Side-chain requirements for a nanobody against a DUF5622 domain

A surface that mixes lysine and arginine with exposed hydrophobic side chains poses a chemical problem: a binder must cover the nonpolar groups while compensating any charges that it removes from water. The site considered here, on the DUF5622 domain-containing protein from Acidilobales, is such a surface, formed mainly by strands and neighbouring loops. All structures and binding effects described here come from computation rather than measurement.

Target sequence: MGDRRNKVVFIFMGKGKGYLKVRLFRKRKEEDPDRVVVLGKVEKPLPGYQVIRLEELEAAVREKLEKA

Starting nanobody: EVQLVESGGGLVQAGDSLRLSCTASGRTSNIFVTAWFRQAPGKEREFVSVIFWDDGDTDYADSVRGRFSISADSAKNTVYLQMNSLKPEDTAVYYCAVALRGRGYSVDNYRSYDHWGQGTQVTVSS

Modelled complex:
């Protein structure tokens, strides 16, 4: 079990779309559907957590999150 | 096939504590997460807490964070929800639910869950 700031990130979904709070399973294979798990939608990220822009994600992950 | 049975609900006073149990039986090896939801009359089921079986990590709805604690006893296939500092607004039927591996989930969305228990009533009087 590690620091939540190493497992939980916030994905900026674009202007007016807020953020997704997600948990990453970085050791899982890229194609594993459980590699990225949405924990919820939020208006603002928590202080101290990594924020990633949606376009920085791999295409398969980006497409999954756009449908979340 | 997974069967879930909740227990531990009851009538308590505001400020009291209560511990719910959720025991799984059947084909439990494919369970990815177990979560608690609750449903008050006239409302949709609301996410309360989740535990991930692979590493024991947890998360909580903001309304219960700091008051509720989820834990698991893998030897008993049982997940617990310790509810402290209970308030009248915590009154609801509490359900446990499991999501199986391989589907990709939003853990706070009740439509993501594959199997549900029957529910246990928690009533908190003022």
């Amino acid at each position: 079990m590690g620091d939540r700031r190493n497992k939980v990130v916030f994905i900026f979904m674009g202007k007016g779309k807020g953020y997704l709070k997600v948990r990453l399973f970085r050791k899982r294979k890229e194609e594993d559907p459980d590699r990225v798990v949405v924990l919820g939608k939020v208006e603002k990220p928590l202080p101290g957590y990594q924020v990633i822009r949606l376009e920085e994600l791999e295409a398969a992950v980006r497409e999954k999150l756009e449908k979340a | 096939e997974v069967q879930l049975v909740e227990s531990g609900g009851g009538l308590v006073q505001a400020g009291d504590s209560l511990r719910l149990s959720c025991t799984a039986s059947g084909r439990t090896s494919n369970i990815f997460v177990t979560a608690w939801f609750r449903q008050a009359p006239g409302k949709e089921r609301e996410f309360v807490s989740v535990i991930f079986w692979d590493d024991g990590d947890t998360d909580y709805a903001d309304s219960v964070r700091g008051r509720f604690s989820i834990s698991a006893d893998s030897a008993k296939n049982t997940v617990y929800l310790q509810m402290n500092s209970l308030k009248p607004e915590d009154t609801a039927v509490y359900y446990c639910a499991v999501a199986l591996r391989g589907r990709g989930y939003s853990v706070d969305n009740y439509r993501s869950y594959d199997h549900w228990g029957q529910g246990t009533q928690v009533t908190v009087s003022s």

Residues are numbered sequentially along each chain, without an antibody numbering scheme. Each variant makes one substitution in the current lead, which is initially the starting nanobody.

1. D57N replaces a CDR2 aspartate that forms salt bridges with target R4, K7 and R23 and also lies against R23. The variant scores below the starting design and is set aside. It cannot be placed reliably on the target, so its contacts are unknown. Plausibly, the amide gives up the charge attraction without adding any compensating surface.

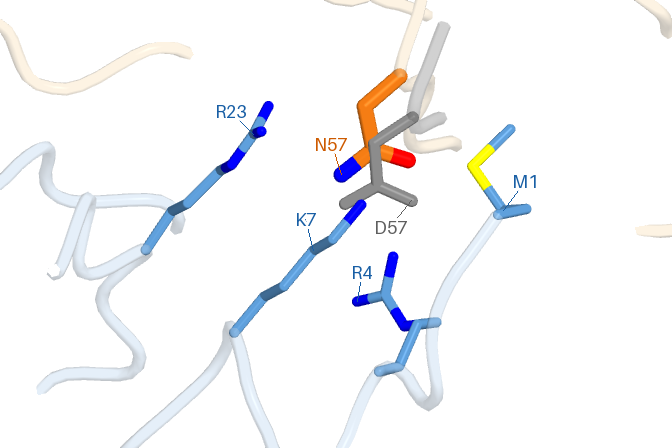
D57N is shown with the old side chain in gray, the new one in orange, and target M1, R4, K7 and R23 in blue. These views use one predicted model apiece and draw its polar contacts as dashes; the discussion ignores those that don't recur across predictions.

2. D59Y changes a CDR2 aspartate paired with target R4 and K21. The variant is predicted to bind better and becomes the current lead. The tyrosine rests against target V8, R23 and L39, while binder D54 switches its salt bridge from target R28 to R23. In this background, covering nonpolar strand surface appears to repay the lost ion pairs.

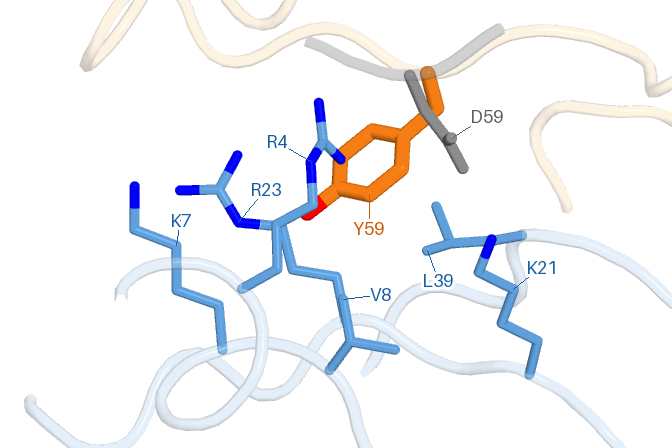
D59Y is shown among target R4, K7, V8, K21, R23 and L39.

3. T58Q alters a CDR2 threonine that has a backbone hydrogen bond with target R4. The variant scores level with the current lead and is not kept. Glutamine only grazes R4, and binder D57 loses its salt bridge to that arginine, which suggests that these interactions with R4 contribute little.

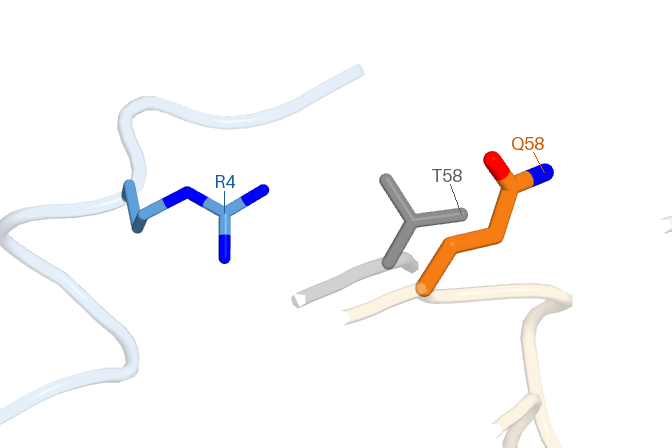
T58Q is shown beside target R4.

4. F32Y adds a hydroxyl to a CDR1 ring that sits against target F25 and V37. The substitution is computed to be unfavorable. Tyrosine loses that packing and makes only marginal contact with target R28, probably because a polar group is hard to accommodate on this hydrophobic patch.

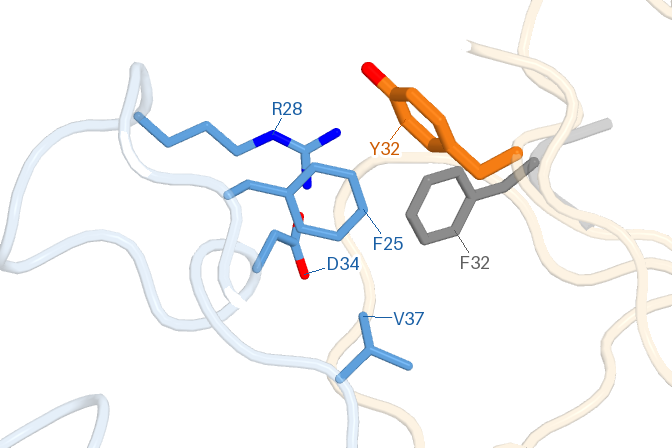
F32Y is shown with target F25, R28, D34 and V37.

5. R103Y replaces a CDR3 arginine in light contact with target P33 and D34. The variant underperforms the current lead in silico. The tyrosine just reaches target K64, and binder Y59 loses its packing against target R23. Arginine may offer a longer-range attraction to D34, but such sparse contacts do not establish a cause.

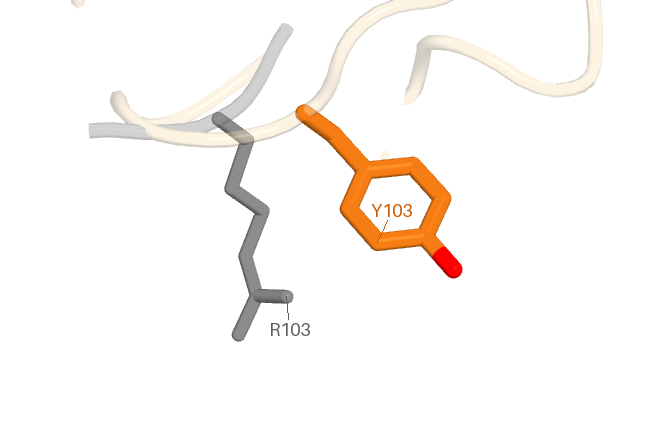
R103Y is shown with the old binder laid onto the new pose and no target residue near enough to draw.

6. D57W exchanges the CDR2 aspartate that bridges target R4, K7 and R23 for tryptophan. Predicted binding improves, and the substitution joins D59Y in the current lead. The indole lies against target R4, K7, V8, R23 and L39. Binder Y59 leaves V8 and R23 to pack against target K21 and hydrogen-bond with it. Since asparagine also removes the charge, the likely advantage of tryptophan is its broad ring, which can cover both hydrophobic residues and the aliphatic stems of basic ones.

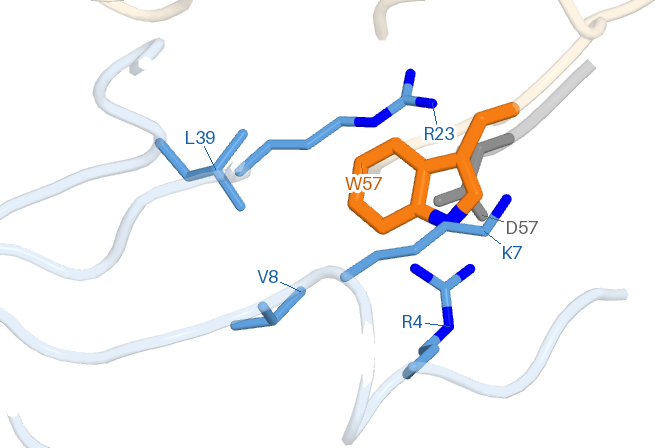
D57W is shown among target R4, K7, V8, R23 and L39.

7. D55E lengthens a CDR2 side chain that forms a salt bridge with target R23. The variant scores far below the current lead. Glutamate keeps the bridge, but binder W57 loses contact with target R4 and K7. Charge alone seems insufficient here, and the extra methylene may disturb the seating of the loop.

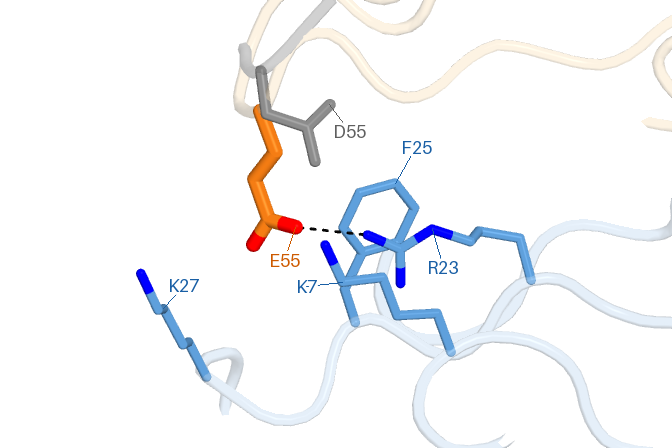
D55E is shown with target K7, R23, F25 and K27.

8. D54W puts tryptophan in place of the CDR2 aspartate paired with target R28. The substitution is predicted to be very harmful. The ring reaches target F25, but the salt bridge disappears, as does the packing of binder F32 against R28 and of binder W57 against target R4. Binder R101 no longer sits near the like charge of R28, yet neither this relief nor the aromatic contact appears to cover the losses.

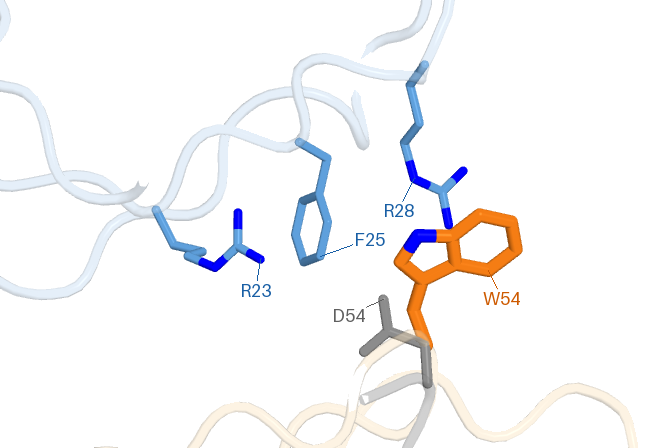
D54W is shown with target R23, F25 and R28.

9. G104V adds a branched side chain to a CDR3 glycine that only brushes target P33 and K64. The change is predicted to be harmless but brings no gain, so glycine stays. Valine has a backbone hydrogen bond with K64, and the loosely engaged loop seems to have room for it in this background.

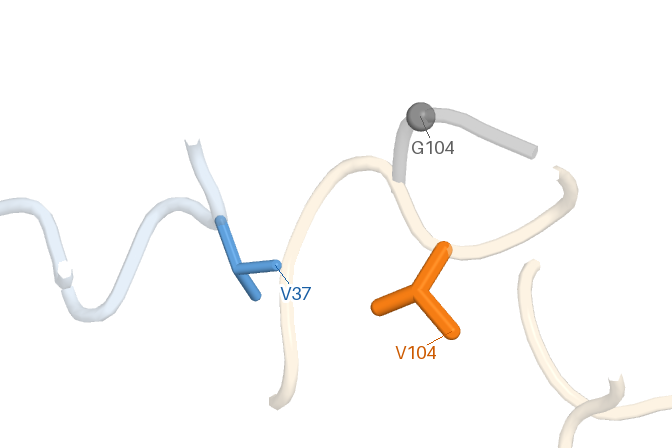
G104V is shown near target V37, with the old binder laid onto the new pose.

10. Y105A removes the ring from a CDR3 residue whose backbone hydrogen-bonds to the backbone of target V38. The variant outperforms the current lead in silico and replaces it. Alanine makes only slight contact with target D34, V37, V38 and K64, while binder G104 gains a backbone hydrogen bond to D34 and binder F32 loses contact with target R28. The benefit is probably indirect, with the smaller residue letting the adjacent backbone settle against the target.

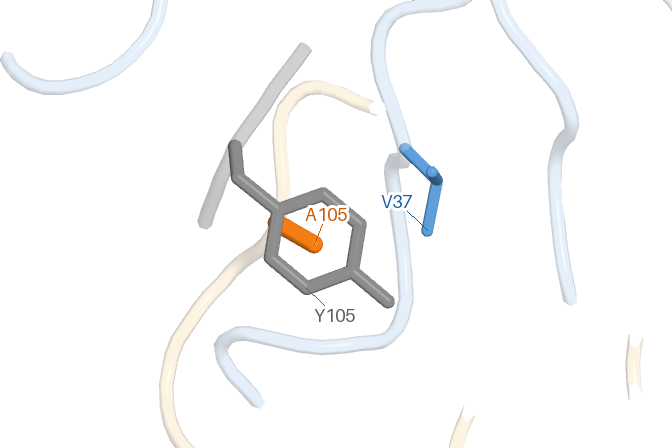
Y105A is shown beside target V37.

11. R103Y is now made alongside A105, where the arginine lightly touches target D34. The variant is predicted to bind much worse. Tyrosine scarcely contacts target D34 and K64. Although binder D54 gains a salt bridge to target R23, D34 loses its packing with binder F32 and its backbone hydrogen bonds with binder G102 and G104. The arginine may therefore help to hold the loop near D34 despite making little contact itself.

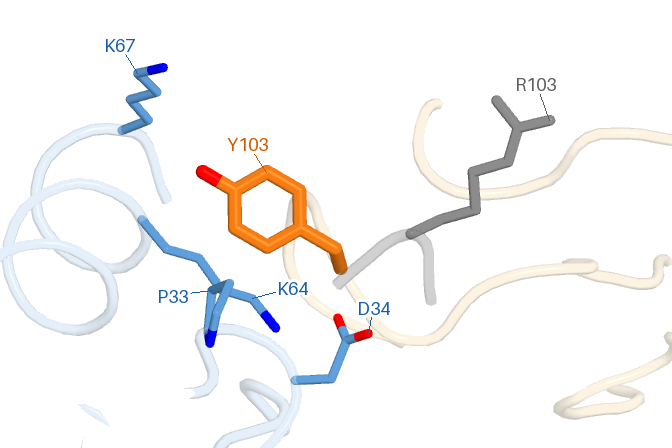
R103Y is shown with target P33, D34, K64 and K67.

12. F32Q substitutes a flexible amide for the CDR1 ring covering target F25, D34 and V37. This is computed to be strongly unfavorable. Glutamine merely skims target R28, D34 and V37, and binder G104 loses its hydrogen bond to D34. Together with F32Y, the result points to a need for a fully nonpolar side chain.

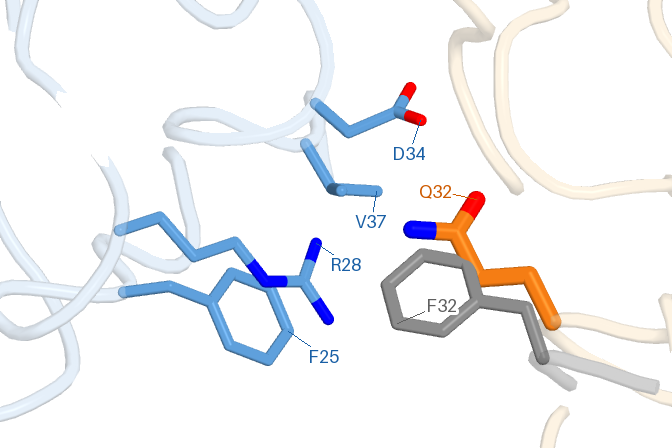
F32Q is shown with target F25, R28, D34 and V37.

13. G104V is repeated in the current lead, where the glycine has backbone hydrogen bonds with target D34 and K64. The variant scores below that lead. Valine retains only the bond to K64, while binder F32 regains contact with target R28. The contrast with variant 9 suggests that a side chain becomes costly once there is a bond to D34 to lose.

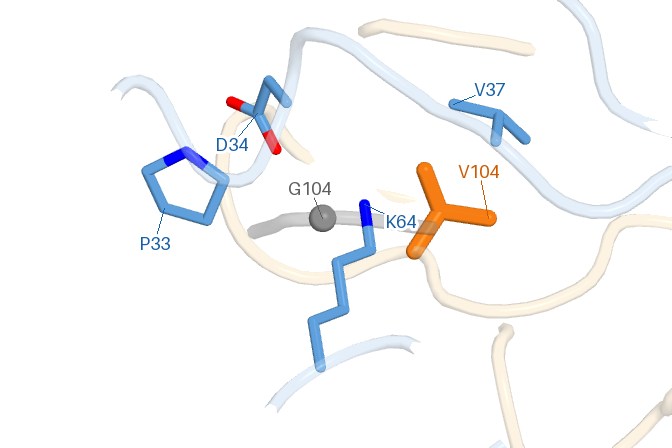
G104V is shown with target P33, D34, V37 and K64.

14. G104E places an acid at the same glycine, between its target partners D34 and K64. In silico, the variant underperforms by a wide margin. Glutamate forms a salt bridge with K64 but also approaches the negative charge of D34, which loses its contacts with binder F32 and G102. Repulsion and added bulk probably outweigh the new ion pair.

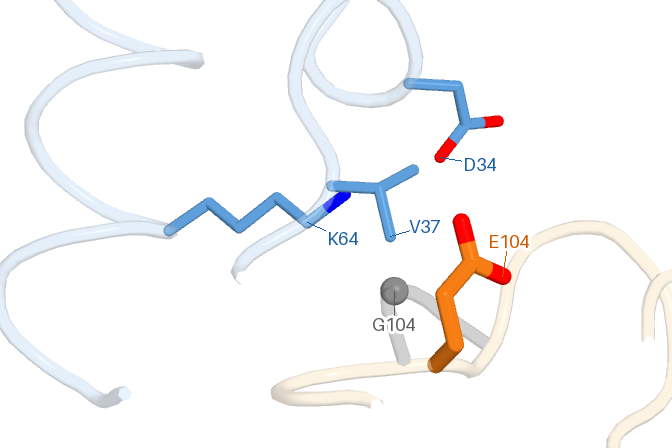
G104E is shown with target D34, V37 and K64, with the old binder laid onto the new pose.

15. D55E again extends the aspartate paired with target R23, now in the A105 background. Predicted binding is much worse. Glutamate preserves the salt bridge and adds contact with target F25, but binder W57 separates from target K7. That loss occurs in both backgrounds, supporting the inference that the longer acid unsettles the nearby tryptophan.

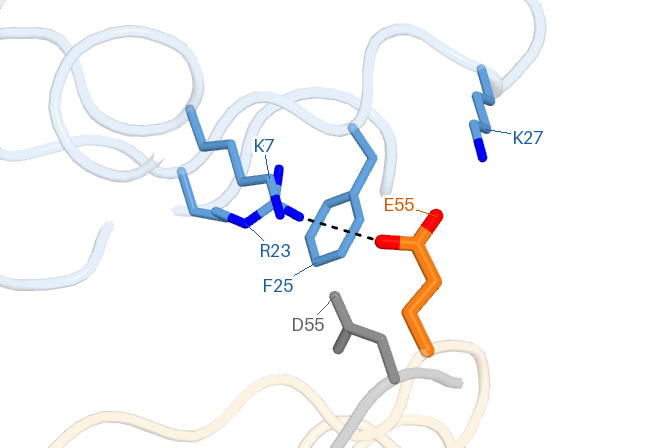
D55E is shown near target K7, R23, F25 and K27.

16. G104D introduces a shorter acid at the glycine bonded to target D34 and K64. The substitution is computed to be highly unfavorable. Aspartate rests against K64 with neither hydrogen bond intact. Binder F32 loses target F25 and D34, and binder W57 loses target K7, suggesting that a poor fit in CDR3 can shift the wider interface.

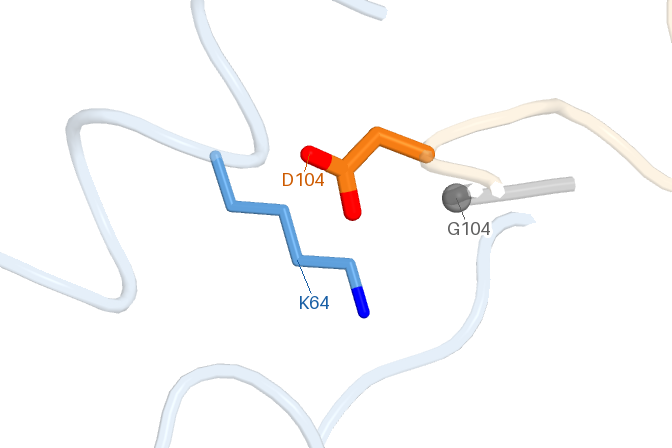
G104D is shown beside target K64, with the old binder laid onto the new pose.

17. D55M trades the aspartate bridging to target R23 for an uncharged methionine. The variant scores far below the current lead. Its position on the target is too uncertain for contacts to be assigned. Read alongside D55E, the result suggests that this position needs a short side chain, and probably a negative charge as well.

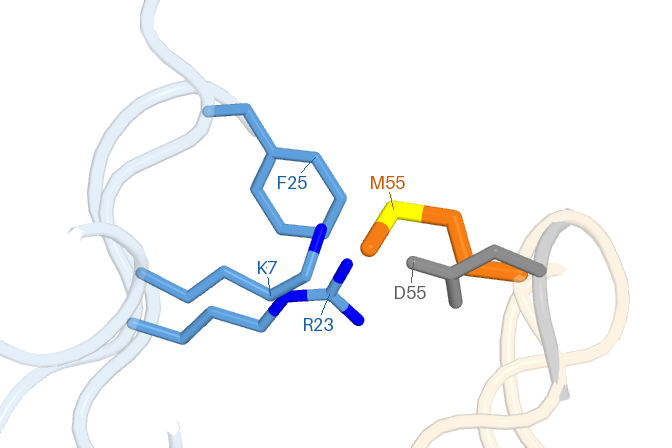
D55M is shown with target K7, R23 and F25, with the variant laid onto the earlier design's pose.

18. Y59D restores the original aspartate in place of a tyrosine that hydrogen-bonds to target K21 and lies against K21 and L39. Predicted binding is essentially unchanged, and tyrosine is retained. Aspartate recovers its salt bridges with target R4 and K21, while binder F52 gains contact with L39 and binder D108 with target G40. The earlier advantage of tyrosine may have faded because binder W57 now covers much the same patch, although Y105A also distinguishes the two backgrounds.

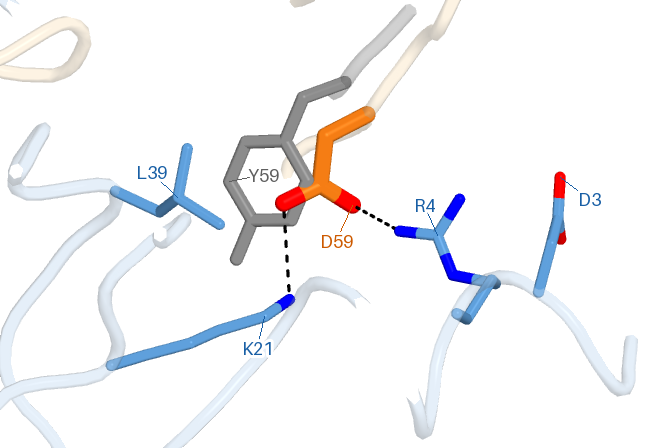
Y59D is shown with target D3, R4, K21 and L39.

The best design overall is variant 10, which carries D57W, D59Y and Y105A. It is predicted to bind far better than the starting nanobody, with moderate confidence in the modelled interface.

Final sequence: EVQLVESGGGLVQAGDSLRLSCTASGRTSNIFVTAWFRQAPGKEREFVSVIFWDDGWTYYADSVRGRFSISADSAKNTVYLQMNSLKPEDTAVYYCAVALRGRGASVDNYRSYDHWGQGTQVTVSS

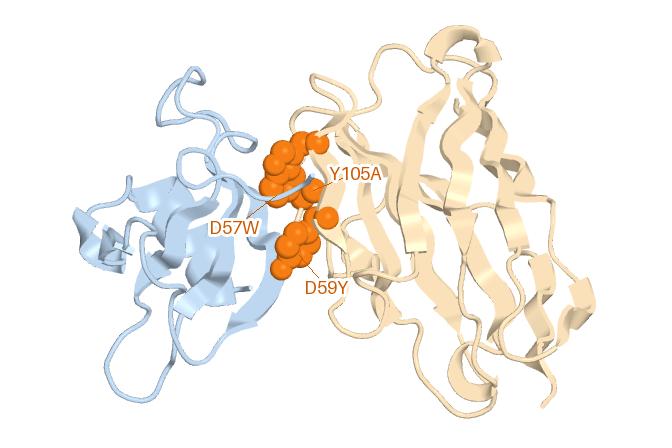
The final complex is shown with the target in pale blue, the binder in pale orange, and side chains that differ from the start as orange spheres.

The predictions favor a binder that covers the target's strands with aromatic rings and meets nearby arginines with short acids. Binder F32 is best left as phenylalanine against target F25 and V37, a patch shared with the unvaried binder F52. Position 57 favors tryptophan over target K7, V8, R23 and L39, and in the final background position 59 accepts either tyrosine or aspartate. Aspartates at binder positions 54 and 55 pair with target R28 and R23, respectively.

In CDR3, the predictions favor a close backbone approach: alanine at 105, glycine at 104 to bond with target D34 and K64, and arginine rather than tyrosine at 103. Binder G102, S106 and V107 also contact the target, but their preferences are untested. The changes to avoid are polar groups at 32, a bulky ring at 54, longer side chains at 55, a small neutral amide at 57, and any of the tested side chains at 104, especially an acid beside target D34.